# A nanobody against a carrier domain

A tyrosine on a short helix is the landmark of this site, with a phenylalanine, a leucine and a few charged and polar side chains around it. The target is a carrier domain-containing protein, possibly just one domain of it, and the binder is a nanobody. Every structure and binding effect described here is computed, and none has been measured.

Target sequence: MESSPQVIQGQAAPSGAPASLVQEVSALWAEHFGCEVGAGDDFFALGGNSMAGIKIIERVEQDYGVRLSVRDFYLAQTPTRVAELIEQGRSGT

Starting nanobody: DVQLQESGGGLVQAGGSLRLSCAASGSISSFDLMGWWRQAPGKEREFVARILNRTDIVLADSVKGRFTISIDSAENTLALQMNRLKPEDTAVYYCFALDDDFYWGQGTQVTVSS

Predicted complex (target, then binder):
Amino acid sequence: MESSPQVIQGQAAPSGAPASLVQEVSALWAEHFGCEVGAGDDFFALGGNSMAGIKIIERVEQDYGVRLSVRDFYLAQTPTRVAELIEQGRSGT
Amino acid sequence: DVQLQESGGGLVQAGGSLRLSCAASGSISSFDLMGWWRQAPGKEREFVARILNRTDIVLADSVKGRFTISIDSAENTLALQMNRLKPEDTAVYYCFALDDDFYWGQGTQVTVSS
Repeated sequence: MESSPQVIQGQAAPSGAPASLVQEVSALWAEHFGCEVGAGDDFFALGGNSMAGIKIIERVEQDYGVRLSVRDFYLAQTPTRVAELIEQGRSGT
Repeated sequence: DVQLQESGGGLVQAGGSLRLSCAASGSISSFDLMGWWRQAPGKEREFVARILNRTDIVLADSVKGRFTISIDSAENTLALQMNRLKPEDTAVYYCFALDDDFYWGQGTQVTVSS
């Protein structure tokens, strides 16, 4: 089936992750923490710990087929950056 | 197998100060992320502060303006300077650090009496 046109006028080149993926990661974090989670909320400020991070990494692998390293996950800090890691892992780059 | 060891805890009067230190068995410069958590009796663990890439600092709102986090490369320690302490700061304080894995210390007790 035909994919979208390749013309990009007046837009920055695509980078990062789709907004829907950012929302999905935020919701996954919200489920874990039991509170609302914004796309820019810091994992540690929300109360994240080493076990929370491991569980989220496992859930991401289950849901998206991408195994995030412990280092990359904890350095990402926010749902937006985690979503970017997932997108990069899905694209094979 | 990195070992983290906290020190500097103790009993202090409200309004006082304490400086916590966290020593690592390896070079502290190998950690991209370090910080502090605390847990009061019967409560869930609460984030206190972290430093990322030795320059990017986040503090919990409850301690902002009172606590300072820093790395002392010469002493090979992570420090938490705690000023204007309140009884609600009473907790066990845990150092944490990340390289390829996440490490936690054993904790140091801080007790603030009114």

Numbering runs sequentially along each chain, with no antibody scheme. Each mutant is made from the running best and compared with it. Initially that is the starting nanobody, which the modelling cannot place reliably on the target, so its residues have no contacts we can trust.

## Across the binder's CDRs

We begin with L52I, which moves the branch point of an aliphatic side chain in CDR2. Against the running best, this mutant is predicted to tie on affinity. Its placement is still uncertain, and the leucine stays.

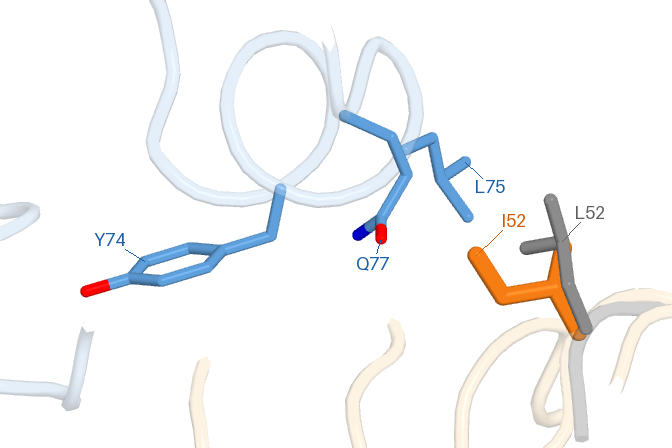
L52I near target Y74, L75 and Q77, with the old side chain in gray, the new one in orange and target residues in blue. These views use one predicted model apiece and draw its polar contacts as dashes; the text follows the consensus of the predictions, so the two can differ.

L98G removes a side chain from CDR3. It would seem to leave predicted affinity lower, and it is dropped. There is no dependable pose to interpret, though glycine generally offers less surface to bury and makes a loop more flexible.

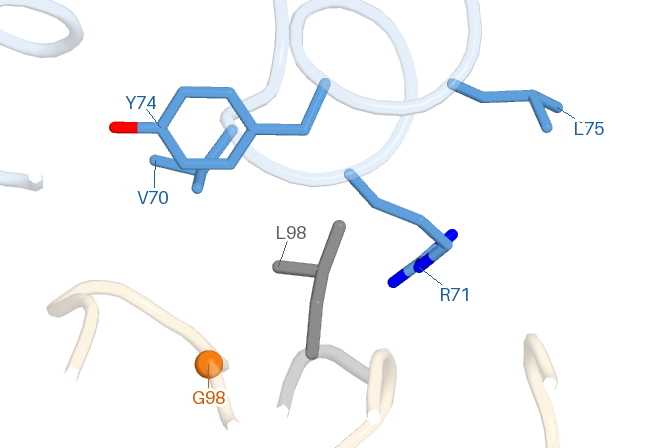
L98G with target V70, R71, Y74 and L75.

L52W+F96D+D100W+D101T adds tryptophans to CDR2 and CDR3 and rearranges the CDR3 charges. With these replacements, the complex is expected to form less readily. The binding mode remains unresolved, no single change can be blamed, and none is kept.

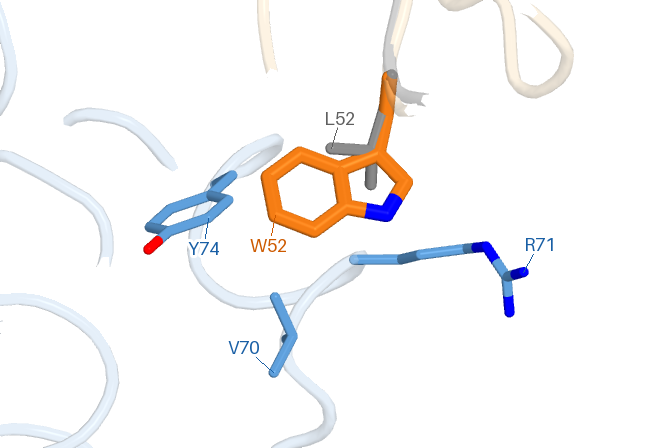
L52W with target V70, R71 and Y74, the old binder superposed on the new pose.

D32G+R50S+F96A+L98Y trims a side chain in each CDR and puts a tyrosine at 98. This mutant loses to the running best on predicted affinity and is set aside. With no trustworthy pose, the tyrosine's effect cannot be separated from that of the truncations.

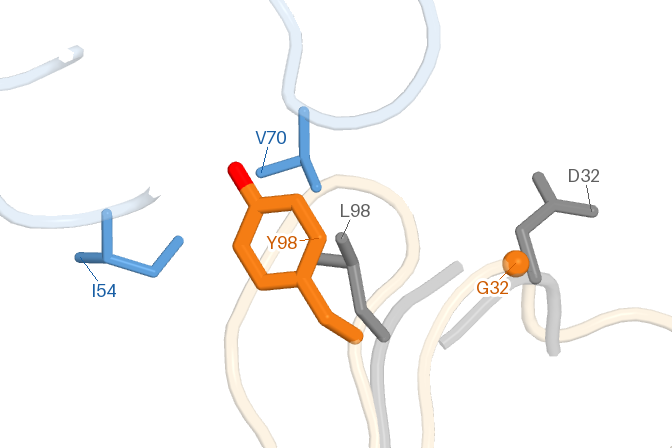
L98Y and D32G with target I54 and V70, the old binder superposed on the new pose.

L33F puts an aromatic ring in place of a CDR1 leucine. It appears to lower the computed affinity, so L33 stays. The ring may be too bulky, but there are no reliable contacts to test that idea.

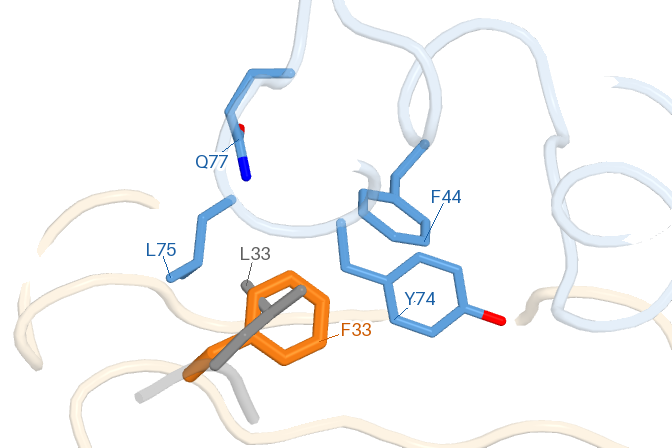
L33F with target F44, Y74, L75 and Q77.

V58M exchanges a short, branched CDR2 side chain for a longer, flexible one. The complex is predicted to form less readily, and the valine is retained. The model again settles on no clear pose, leaving the cause open.

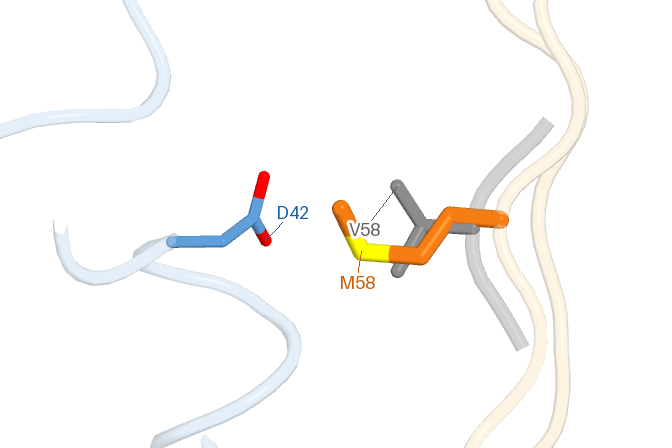
V58M beside target D42.

## The helix around target Y74

L98F replaces the CDR3 leucine, still without defined contacts, with a phenylalanine. This mutant wins on predicted affinity by a wide margin and becomes the running best. The nanobody now takes a well-defined pose, with F98 lying against target V70, R71, Y74 and L75.

Those residues run along one face of a helix, and even the arginine offers a nonpolar stalk. A broad, flat ring probably covers that surface better than leucine can. The earlier tyrosine is no counterexample, since it came with other replacements.

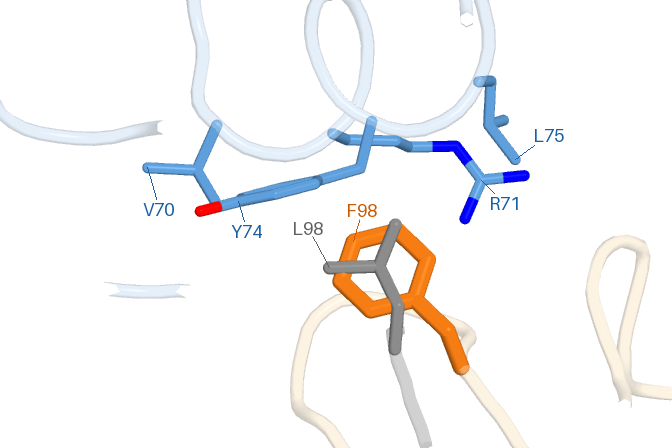
L98F with target V70, R71, Y74 and L75.

D32Y alters a CDR1 aspartate that, in this pose, forms a salt bridge with target R71 and rests against L75. It would seem to leave predicted affinity far lower, and it is rejected. The pose becomes uncertain again. Tyrosine cannot pair with the arginine's charge as a carboxylate does, and its bulk may also crowd the helix.

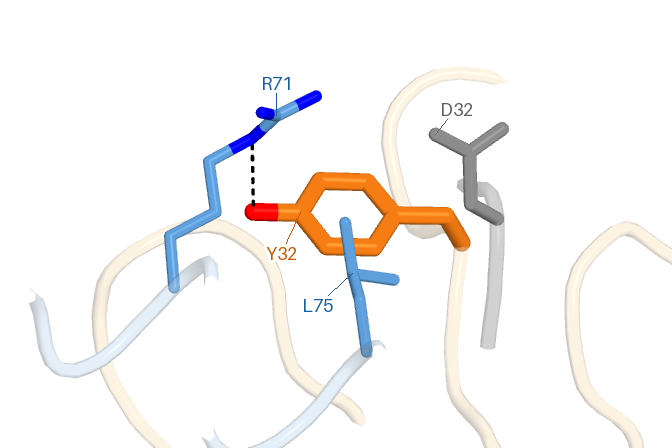
D32Y with target R71 and L75.

F102E puts an acid in place of a CDR3 phenylalanine that touches target F44, S50 and Y74. With this replacement the complex is expected to form more readily, and the mutant takes over as the running best.

E102 still lies against Y74 and now hydrogen-bonds to it, while the contacts with F44 and S50 disappear, as does that between binder F98 and target V70. The likely lesson is that a partner for the tyrosine's hydroxyl is worth more here than extra nonpolar contact.

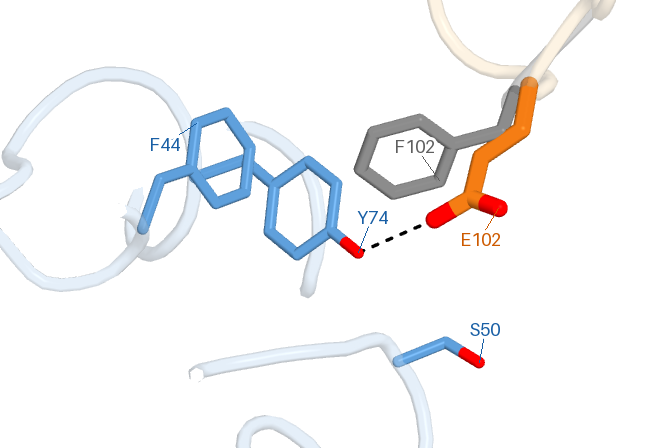
F102E with target F44, S50 and Y74.

## From target L75 across to F44 and D42

L52I comes up again, now in a binder where L52 leans on target L75. Against the running best, it is predicted to come out about level, so leucine remains.

The isoleucine touches both L75 and Q77, and binder F98 recovers its contact with V70. Meanwhile, binder R50 loses its hydrogen bond to Q77, F96 parts from target F44, and D99 loses a backbone hydrogen bond to R71. The gains and losses plausibly cancel.

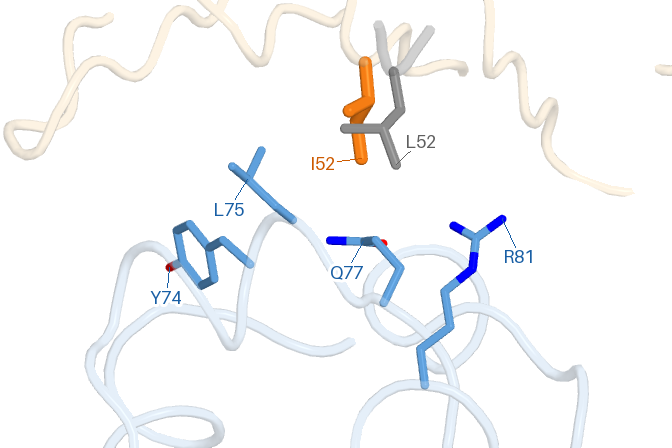
L52I with target Y74, L75, Q77 and R81.

L33S+R50A+L52T+F96Y reaches across the interface. Binder L33 sits against target F44 and Y74, L52 against L75, and F96 against F44. R50 makes a salt bridge with target D42, lies along F44 and Q77, and hydrogen-bonds to Q77.

Together, these replacements appear to leave computed affinity much lower, and they are discarded. No reliable pose survives. Losing nonpolar cover along with the arginine's polar bonds is a reasonable explanation, though we cannot divide the damage among them.

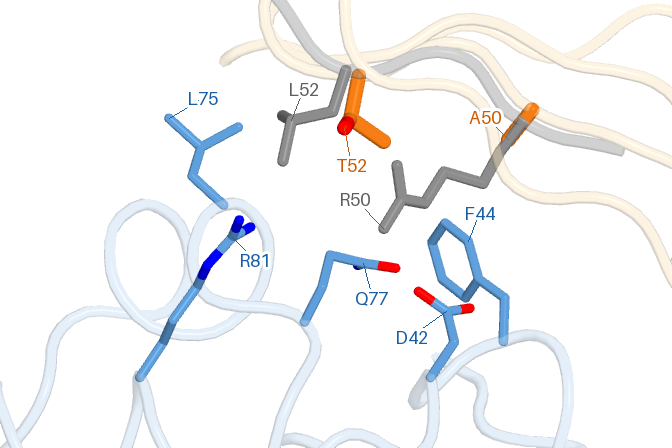
R50A and L52T with target D42, F44, L75, Q77 and R81, the mutant superposed on the earlier design's pose.

R50K+L52S+F98L+D100N again changes the binder arginine that engages D42, F44 and Q77, and the leucine beside L75. It also replaces F98, which meets target R71 and Y74, and D100, which forms a salt bridge with R71.

The complex is predicted to form far less readily, and the running best stands. The binder can no longer be placed with confidence. Undoing L98F is an obvious suspect, but asparagine also gives up a charge, serine covers little surface, and lysine lacks arginine's hydrogen-bonding geometry.

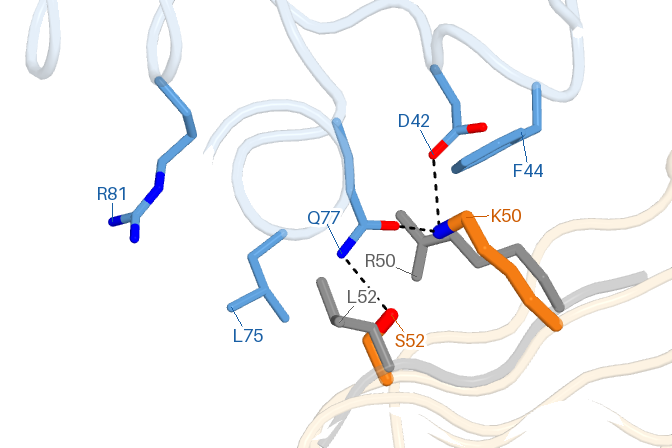
R50K and L52S with target D42, F44, L75, Q77 and R81.

L33I+M34L+F96M+D101H changes binder L33, which touches target F44 and Y74, and F96, which touches F44. Neither M34 nor D101 makes a persistent target contact. This mutant beats the running best on predicted affinity, and all its replacements are carried forward.

I33 keeps the leucine's partners and adds L75, M96 still meets F44, and L34 and H101 make no lasting contact. Binder E102 no longer nestles against Y74 but keeps its hydrogen bond. A closer nonpolar fit may explain the gain, as might indirect effects on the loops; no replacement is tested alone, so the credit is shared.

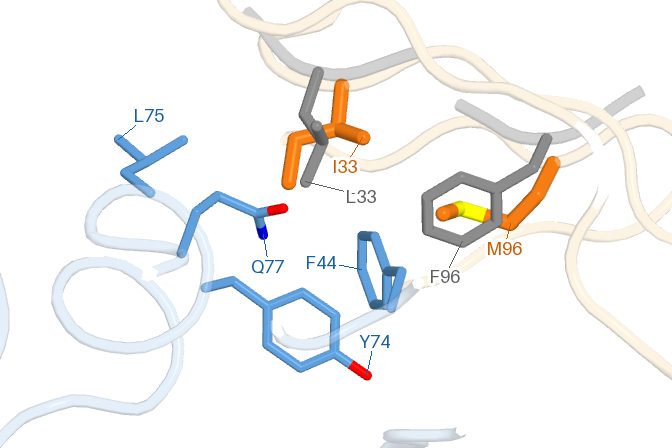
L33I and F96M with target F44, Y74, L75 and Q77.

I33Y+R50Y+V58N+F98A replaces binder I33, which spans target F44, Y74 and L75, and R50, with its links to D42, F44 and Q77. It also changes V58, which rests on D42, and F98, which lies on R71 and Y74.

It would seem to leave predicted affinity drastically lower, and it is not kept. The pose is no longer dependable. Stripping the ring from 98, removing the charge at 50 and enlarging 33 could each contribute.

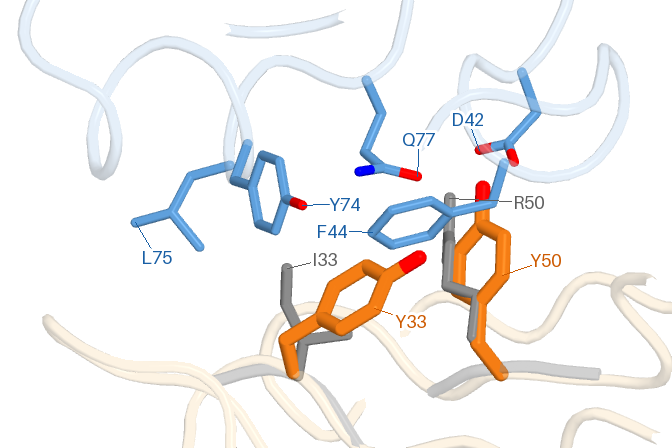
I33Y and R50Y with target D42, F44, Y74, L75 and Q77, the mutant superposed on the earlier design's pose.

## Beside target Y74 and L75

E102P replaces the binder glutamate that hydrogen-bonds to target Y74. The complex is expected to form less readily, so E102 stays. The proline holds no stable contact with the target. Like the original phenylalanine, its side chain cannot accept the hydrogen bond, which supports the earlier reading, although proline may also strain the loop.

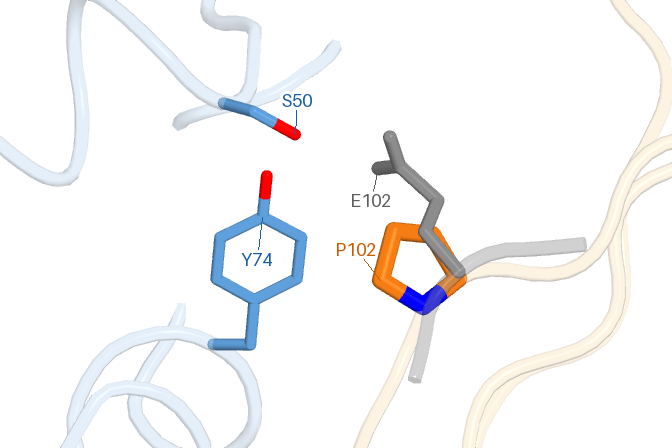
E102P with target S50 and Y74.

L52W, this time on its own, enlarges the binder leucine that touches target L75. Against the running best, it loses heavily on predicted affinity and is dropped. The pose becomes unreliable. Since isoleucine is tolerated here, the space probably suits a medium-sized aliphatic side chain and is too tight for an indole.

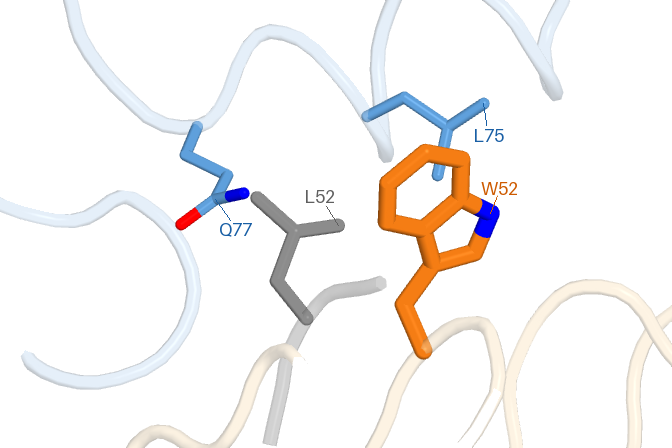
L52W with target L75 and Q77.

## What the target asks of a binder

The best design overall carries L33I+M34L+F96M+L98F+D101H+F102E. It has a confidently modelled interface and is predicted to bind far better than the starting nanobody.

Final nanobody: DVQLQESGGGLVQAGGSLRLSCAASGSISSFDILGWWRQAPGKEREFVARILNRTDIVLADSVKGRFTISIDSAENTLALQMNRLKPEDTAVYYCMAFDDHEYWGQGTQVTVSS

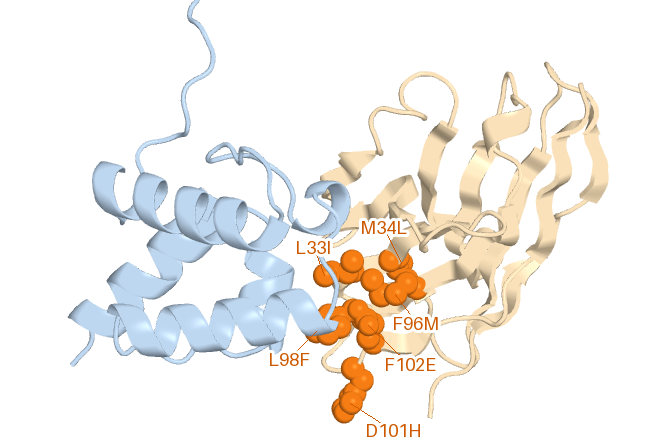
The whole final complex, with the target in pale blue, the binder in pale orange and the side chains that differ from the start as orange spheres.

The predictions favor a nonpolar center over target F44, Y74 and L75. The clearest preference is for phenylalanine at binder 98, against R71 and Y74. Medium-sized aliphatic side chains suit 33 and 52. Target F44 is further covered by binder M96 and the framework residues W37 and F47, the last also touching A45, though the framework pair is never varied.

Around that center, they favor matched polar partners: aspartate at binder 32 for target R71, and glutamate at 102 for the hydroxyl of Y74. Binder D99 adds a backbone hydrogen bond to R71. Arginine at 50 serves target D42 and Q77, with binder V58 also against D42, although R50 is only ever replaced in combination.

They disfavor tyrosine at 32, tryptophan at 52, and phenylalanine or proline at 102. Less certainly, because no pose explains them, they also disfavor phenylalanine at 33, methionine at 58 and glycine at 98. The pattern to aim for is a ring on the Y74 helix, compact hydrophobic side chains beside it, and charged partners at the edges.